# Mutating a minibinder against a hydrogenase maturation protease

The target is a hydrogenase maturation protease from Actinomycetes.

Target sequence: MTGRIVVIGVGNPLRGDDGVGPAVVEALRGRVPDDIALAVSDGEPGRMLELWRGADIAVVVEALLLHPARPGELHTLTAAEVAGRARGTASTHALGLGECLALAEALDLLPRKVIVHAVEVADVELGTGLSEPVRSALPELIERTATSVRRAGEENHQRRTSGGAPLP

The binding site spans two mainly helical stretches and is engaged by a 71-residue minibinder through two helices and their connecting loop.

Starting binder: ERRRRRRRRRDDDDRDRFFIDIAFRLARLANRLKSHLRHLAKRFLESLLERLEESGDRDDVEEIRRALRAR

Computed backbone of the complex, before any changes:
Amino acid sequence: MTGRIVVIGVGNPLRGDDGVGPAVVEALRGRVPDDIALAVSDGEPGRMLELWRGADIAVVVEALLLHPARPGELHTLTAAEVAGRARGTASTHALGLGECLALAEALDLLPRKVIVHAVEVADVELGTGLSEPVRSALPELIERTATSVRRAGEENHQRRTSGGAPLP
Amino acid sequence: ERRRRRRRRRDDDDRDRFFIDIAFRLARLANRLKSHLRHLAKRFLESLLERLEESGDRDDVEEIRRALRAR
């Protein structure tokens, strides 16, 4: 089935700013069409591949742990851009999202389009709750994610309708 | 472990087959990947094998481990 869209919030809600991805997914619940899959993952590659299985477009939201960081700074990245950053950054996950994307590409298991919305964070210490800079960025992060979902849905609808109407 | 595996539902079987297929792909292709991907693929394969062992799918895990050691 072409056209399936999945939104994946990557992170751990119990590790401070690493909870931002899940927080975005929870904010979208009930606010996107029912045919959009919403999921949370800690970034483990098997789970990520399972979530992408059969998807046409994946929209991923995560914290980008950098040193140094500008906490709250937002990025919209392709799969290739995330993979490039993983080589030069520290990660709190066993395999980072960039490494997962690189493996998925090598295995020919990537969706047709992958869009990553990231927010920079300075640390992911144990504890609940987002830091003030990340919390302040959250509304725009949610809006960027929702916009990507809406554009993906419109793209899929246009592809279905434009393919079926020959002119006399 | 095996007794629990016999009671798993059809959804668990489909997920296990998905991961088993990926693990075989990784085992057969790991040495043909670029070197930086090779280390990641081996780490990923180990993670998948742990998941499959927890589900009680030991026969498939042993077959995959054998394929990983093949030259």

On the target, Pro45, Gly46, Leu49, Ala102, Leu103, Ala106, Leu107 and Leu109 provide nonpolar surface, while Glu44, Arg47, Glu50, Arg53, Glu99 and Asp108 supply charge. Each step mutates the incumbent, the best design so far. All structures and binding effects are computed, not measured.

## 1. F19W and R25K

F19W and R25K, both in helix 1, are predicted to be tolerated without gain, so the incumbent stays. Tryptophan covers target Gly46 and Glu50 as phenylalanine does, and lysine preserves the hydrogen bond to the backbone of target Leu107. Binder Ser47 and Arg51 lose their polar links to target Glu44 at no evident net cost.

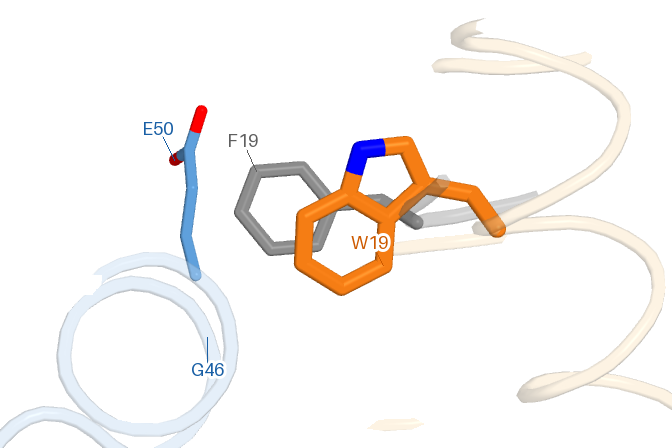
F19W beside target Gly46 and Glu50, with the old side chain gray, the new one orange and target residues blue. The close-ups each come from a single predicted structure, whose polar contacts are dashed; the text follows the consensus of the predictions, so the two can differ.

## 2. F19R, R43K and F44I

Together, F19R, R43K and F44I are predicted to impair binding and are dropped. In the incumbent, Phe19 lies against target Gly46 and Glu50, binder Arg43 grazes target Glu99, and binder Phe44 spans target Pro45, Gly46, Leu49 and Leu103. Removing both rings may cost packing, but the mutant cannot be placed reliably on the target.

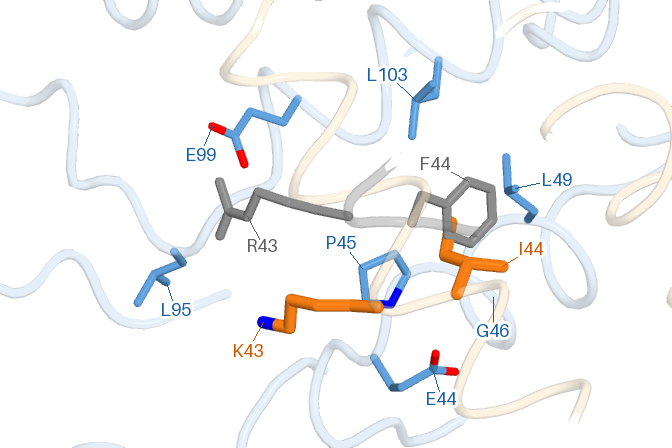
F44I and R43K with target Pro45, Gly46, Leu49, Glu99 and Leu103.

## 3. L33M

The loop mutation L33M is predicted to improve binding and is carried forward. Leucine only brushes target Ala106, whereas methionine rests against target Leu103. Its longer, flexible side chain probably reaches this nonpolar surface more easily, outweighing the lost hydrogen bond between binder Ser47 and target Glu44.

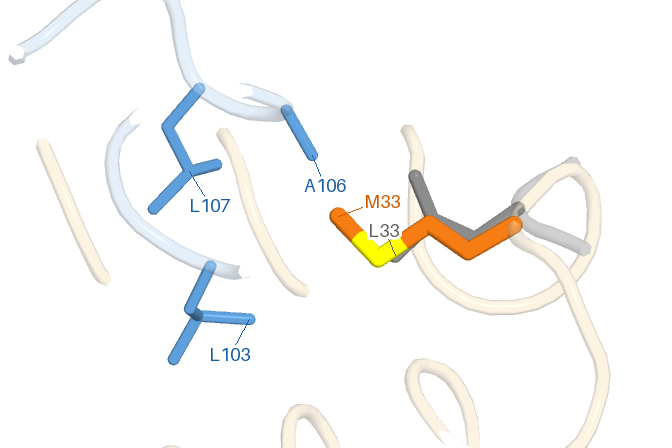
L33M with target Leu103, Ala106 and Leu107.

## 4. L48F

L48F, in helix 2, is predicted to be severely damaging and is discarded. Neither side chain touches the target consistently, so direct contacts do not explain the result. Binder His36 loses its packing against target Arg87, which may mean that the ring disturbs the helix in this sequence context.

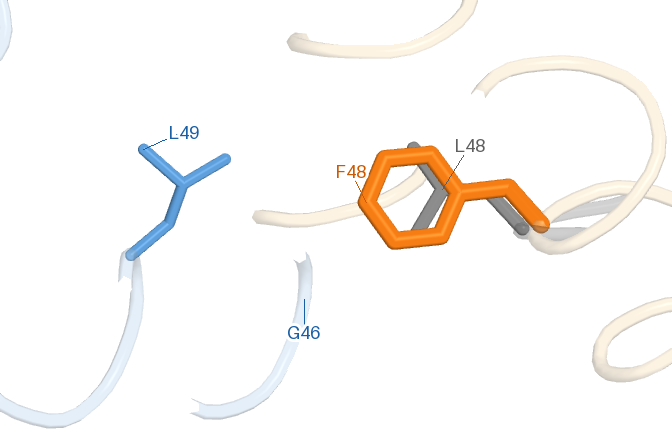
L48F with target Gly46 and Leu49.

## 5. F18T

In helix 1, F18T is predicted to impair binding, and the incumbent stands. Phenylalanine covers target Leu49, Glu50 and Arg53, while the smaller threonine reaches only Arg53, adding a hydrogen bond. That bond apparently does not offset the reduced coverage here. Binder Asp14 also loses its salt bridge to target Arg53, and binder His36 leaves target Arg87.

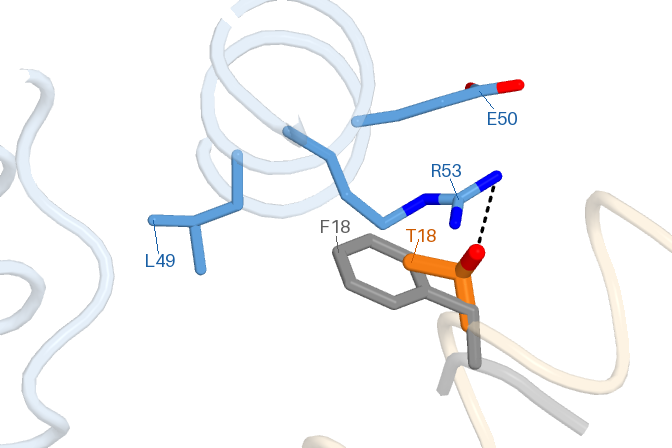
F18T with target Leu49, Glu50 and Arg53.

## 6. L40F and F44K

The helix 2 pair L40F and F44K is predicted to impair binding greatly and is rejected. No dependable bound structure emerges. Binder Leu40 normally sits against target Glu99 and Leu103, where a ring might be crowded, and lysine at binder position 44 would bring charge to a nonpolar patch. Either could be responsible.

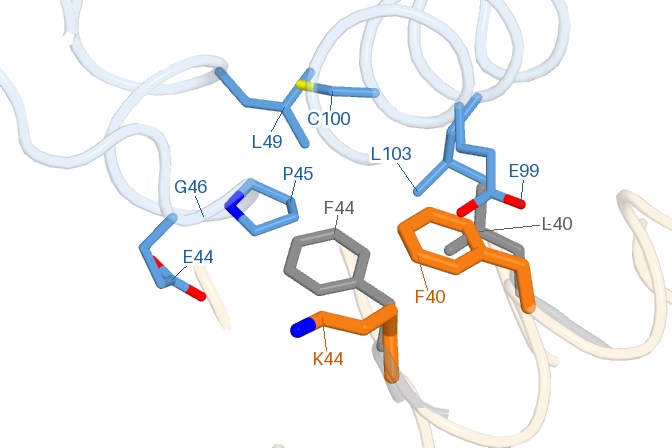
L40F and F44K with target Pro45, Gly46, Leu49, Glu99 and Leu103.

## 7. R43H and F44H

Combining R43H with F44H is predicted to be highly damaging, and neither is kept. The mutant's placement is uncertain. Since binder Arg43 has no lasting contact in the incumbent, a polar histidine at position 44 facing target Pro45, Leu49 and Leu103 is a plausible cause, although the two effects are not separated.

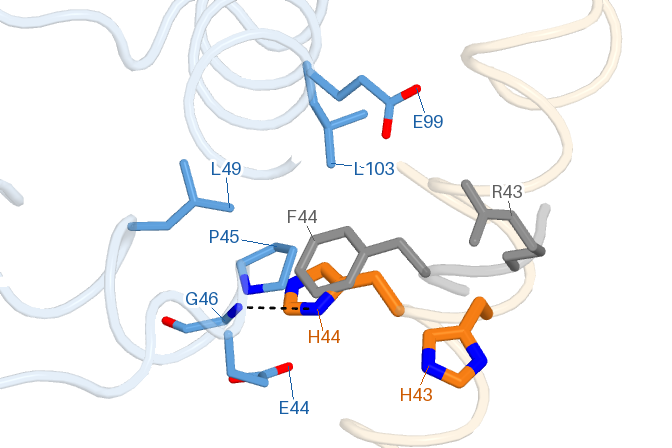
F44H and R43H with target Pro45, Gly46, Leu49, Glu99 and Leu103.

## 8. L26A, L40R and F44L

L26A, L40R and F44L are jointly predicted to impair binding severely and are set aside. Without a reliable complex, only the old contacts offer clues. Alanine shortens the side chain touching target Leu107, arginine introduces charge near target Leu103, and leucine replaces the ring over target Pro45 and Leu49. Nonpolar packing may suffer at any of these sites.

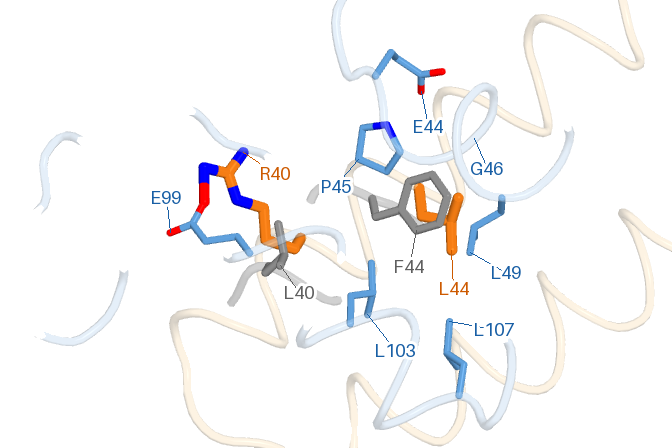
F44L and L40R with target Pro45, Leu49, Glu99, Leu103 and Leu107.

## 9. L37H and R51N

L37H and R51N, in helix 2, are predicted to be damaging and are not adopted. Histidine gives up leucine's contact with target Ala102, and asparagine loses arginine's marginal reach to target Glu44 and Gly46. Binder Arg25 gains packing against target Leu107, but binder His36 separates from target Arg87. The lost nonpolar contact with Ala102 may contribute.

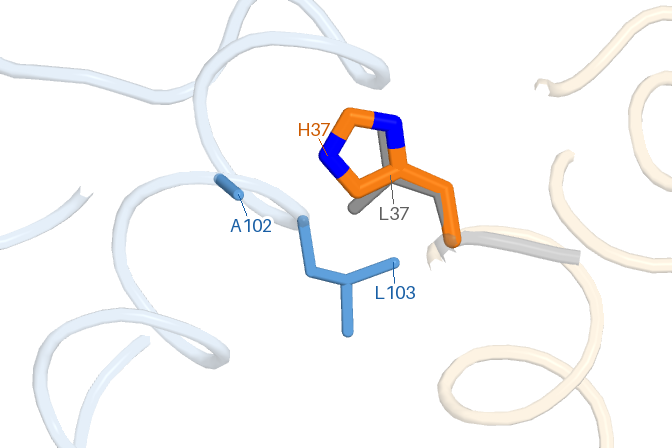
L37H with target Ala102 and Leu103.

## 10. R25M

R25M is predicted to be neutral for binding, leaving the incumbent in place. A hydrogen bond from helix 1 to the backbone of target Leu107 gives way to packing against target Leu109. The polar and nonpolar interactions appear to be of similar value.

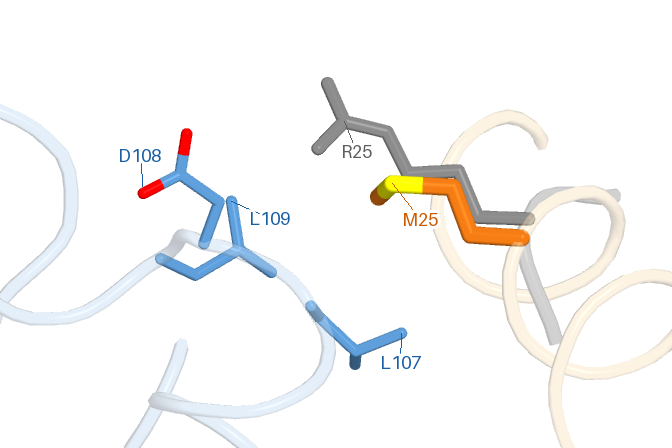
R25M with target Leu107, Asp108 and Leu109.

## 11. L29R and K34P

L29R with K34P is predicted to be advantageous, and both enter the incumbent. Binder Leu29, in helix 1, scarcely reaches target Leu107. Arginine lies along that residue, hydrogen-bonds to the backbone of target Ala106 and Leu107, and forms a salt bridge with target Asp108. Such chemistry suits a helix end, where backbone carbonyls are exposed.

Binder Arg25 also gains contact with target Leu109. Neither lysine nor proline at binder position 34 holds a target contact, but proline could help by stiffening the loop.

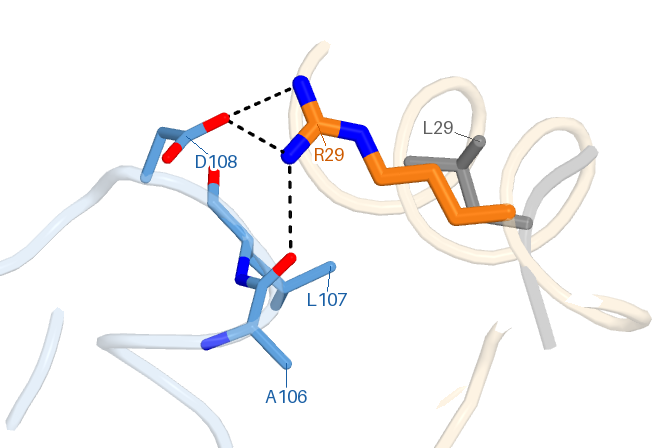
L29R with target Ala106, Leu107 and Asp108.

## 12. D14N, L26F and A41Q

The set D14N, L26F and A41Q is predicted to be strongly damaging and is dropped. It removes the charge that pairs with target Arg53, enlarges the residue against target Leu107, and puts a longer polar group where alanine skims target Leu103. Crowding is possible, but there is no trustworthy complex in which to check it.

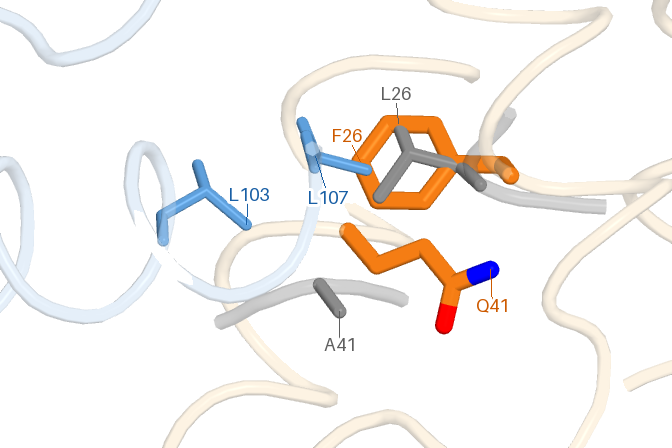
L26F and A41Q with target Leu103 and Leu107.

## 13. F18T, F19Q and F44V

F18T, F19Q and F44V together are predicted to improve binding, and all are retained. Threonine keeps contact with target Glu50 and Arg53 but releases Leu49. Glutamine leaves target Gly46 and adds a hydrogen bond to target Glu50. Valine touches only target Pro45 within the patch that phenylalanine covered. Binder Asp21 replaces Asp14 as the salt-bridge partner of target Arg53.

The smaller residues may let the helices settle differently, offsetting both the approach of binder Arg15 to the like-charged target Arg47 and the loss of binder His36 packing against target Arg87. F18T is unfavorable alone in step 5, so its effect may depend on its neighbors.

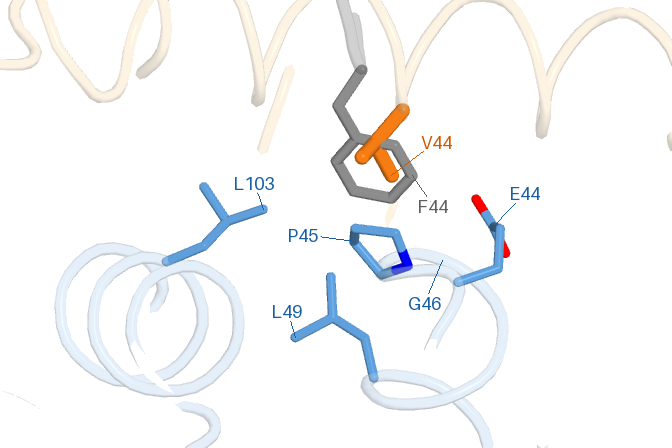
F44V with target Glu44, Pro45, Gly46, Leu49 and Leu103.

## 14. L48F and R51Q

L48F and R51Q are predicted to be tolerated, with no gain to carry forward. Where leucine hardly meets target Glu50, phenylalanine covers it and Gly46, while glutamine forfeits arginine's salt bridge to Glu50. These effects may cancel. The contrast with step 4 suggests that the remodelled interface has room for the ring.

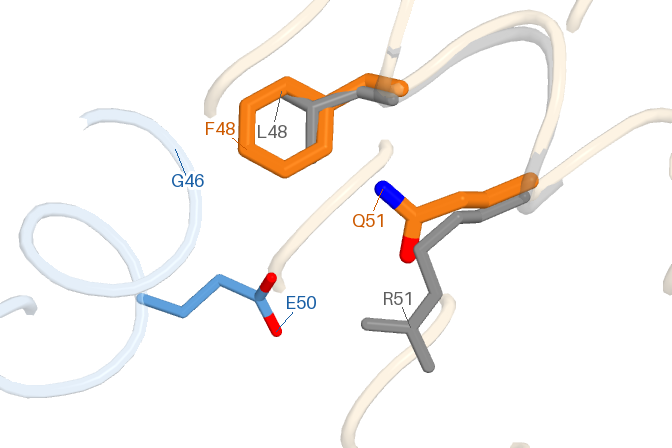
L48F and R51Q with target Gly46 and Glu50.

## 15. R29I

R29I is predicted to impair binding, so arginine stays. Isoleucine touches target Ala106 and Leu107, but its side chain can neither hydrogen-bond to their backbone nor pair with target Asp108. Binder Met33 also loses contact with target Ala106. This single mutation supports a contribution from arginine in step 11.

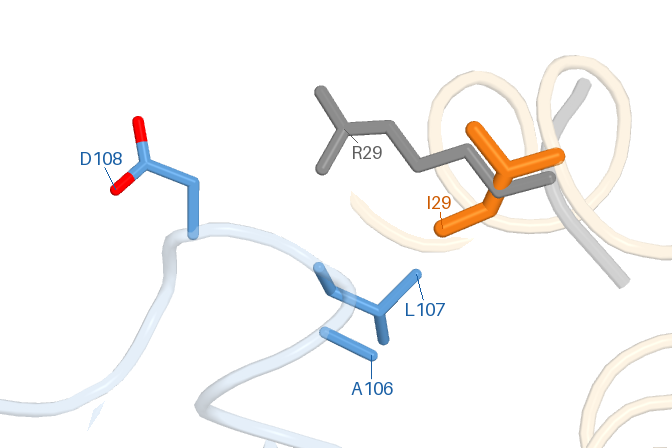
R29I with target Ala106, Leu107 and Asp108.

## 16. H36P and L48F

With H36P and L48F, predicted binding is essentially unchanged, and the incumbent remains. Binder position 36 has no persistent contact before or after, and proline may be acceptable because it lies near the start of helix 2. Binder Phe48 again covers target Gly46 and Glu50, and binder Leu37 and Val44 reach target Leu103, without net benefit.

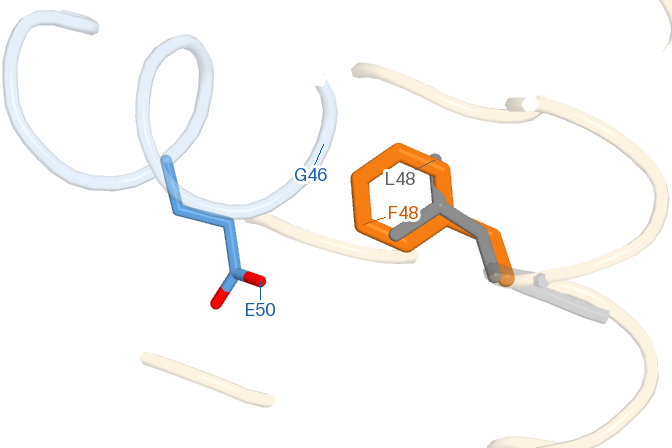
L48F with target Gly46 and Glu50.

## 17. D12Q, L26I and H39R

D12Q, L26I and H39R are predicted to be neutral and are not kept. Binder positions 12 and 39 stay out of steady contact, and isoleucine preserves leucine's packing against target Leu107. Binder Leu37 and Val44 gain contacts with target Leu103 and Gly46, respectively. These may balance the loss of binder Arg29's hydrogen bonds and of binder Ile22's contact with target Arg53.

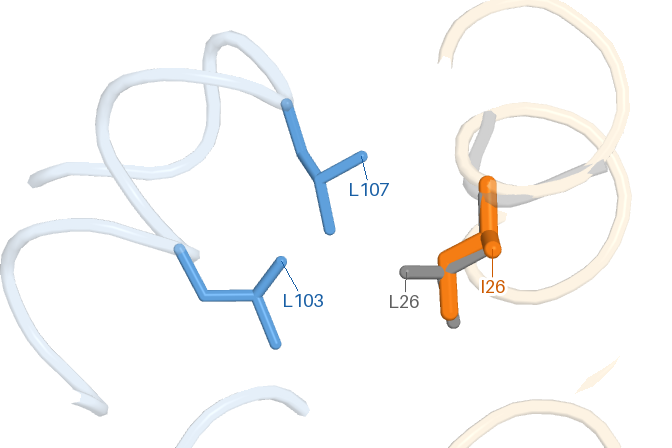
L26I with target Leu103 and Leu107.

## 18. L26I, H36P and L48F

The combination of L26I, H36P and L48F is predicted to be tolerated but does not displace the incumbent. Isoleucine still meets target Leu107, proline forms no stable contact, and phenylalanine adds packing against target Gly46 and Glu50. Binder Leu37 reaches target Leu103, while binder Arg29 loses its hydrogen bonds and salt bridge. Added packing may again compensate for lost polar interactions.

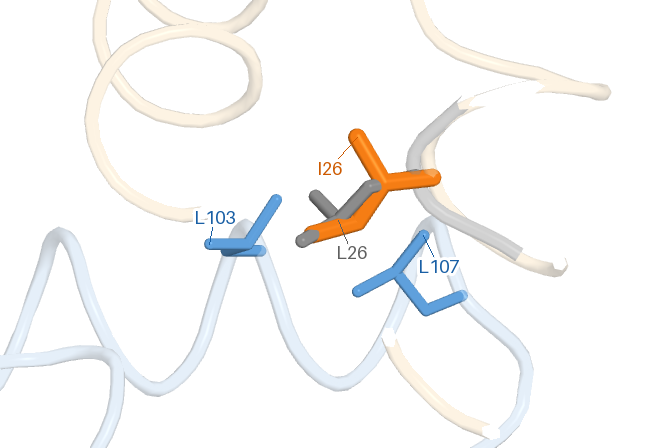
L26I with target Leu103 and Leu107.

## Final design

The best design comes from step 13 and carries F18T, F19Q, L29R, L33M, K34P and F44V. It is predicted to bind far better than the starting binder, with a confidently modelled interface.

Final binder: ERRRRRRRRRDDDDRDRTQIDIAFRLARRANRMPSHLRHLAKRVLESLLERLEESGDRDDVEEIRRALRAR

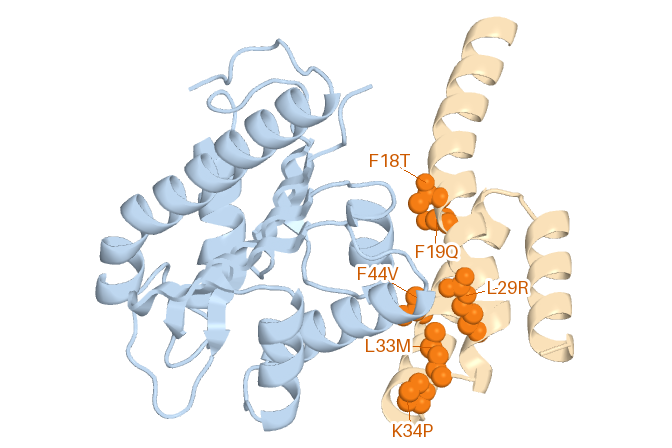
The final complex, with the target pale blue, the binder pale orange and side chains that differ from the start as orange spheres.

## What the target wants from a binder

The predictions favor aliphatic side chains over the target's nonpolar surface. Binder Leu26 meets target Leu107, a flexible Met33 spans target Leu103, Ala106 and Leu107, and binder Leu37, Leu40 and Val44 together cover target Ala102, Leu103 and Pro45. At binder position 29, arginine is favored, probably because it reaches both the target backbone and Asp108. Binder position 25 accepts long side chains, whether charged or nonpolar.

Around target Glu50 and Arg53, the favored arrangement is largely polar. Binder Arg15, Gln19 and Arg51 engage the glutamate, binder Asp21 pairs with the arginine, and binder Thr18 and Ile22 lie against both. Thr18, Gln19 and Val44 are supported only as a set.

The predictions disfavor combinations that put charged or polar residues at binder positions 37, 40 or 44, or sharply alter the size of position 26, although none of these changes is tested alone. Extra bulk offers no dependable gain: phenylalanine at binder position 48 is predicted to be severely damaging in one context and merely tolerated in another.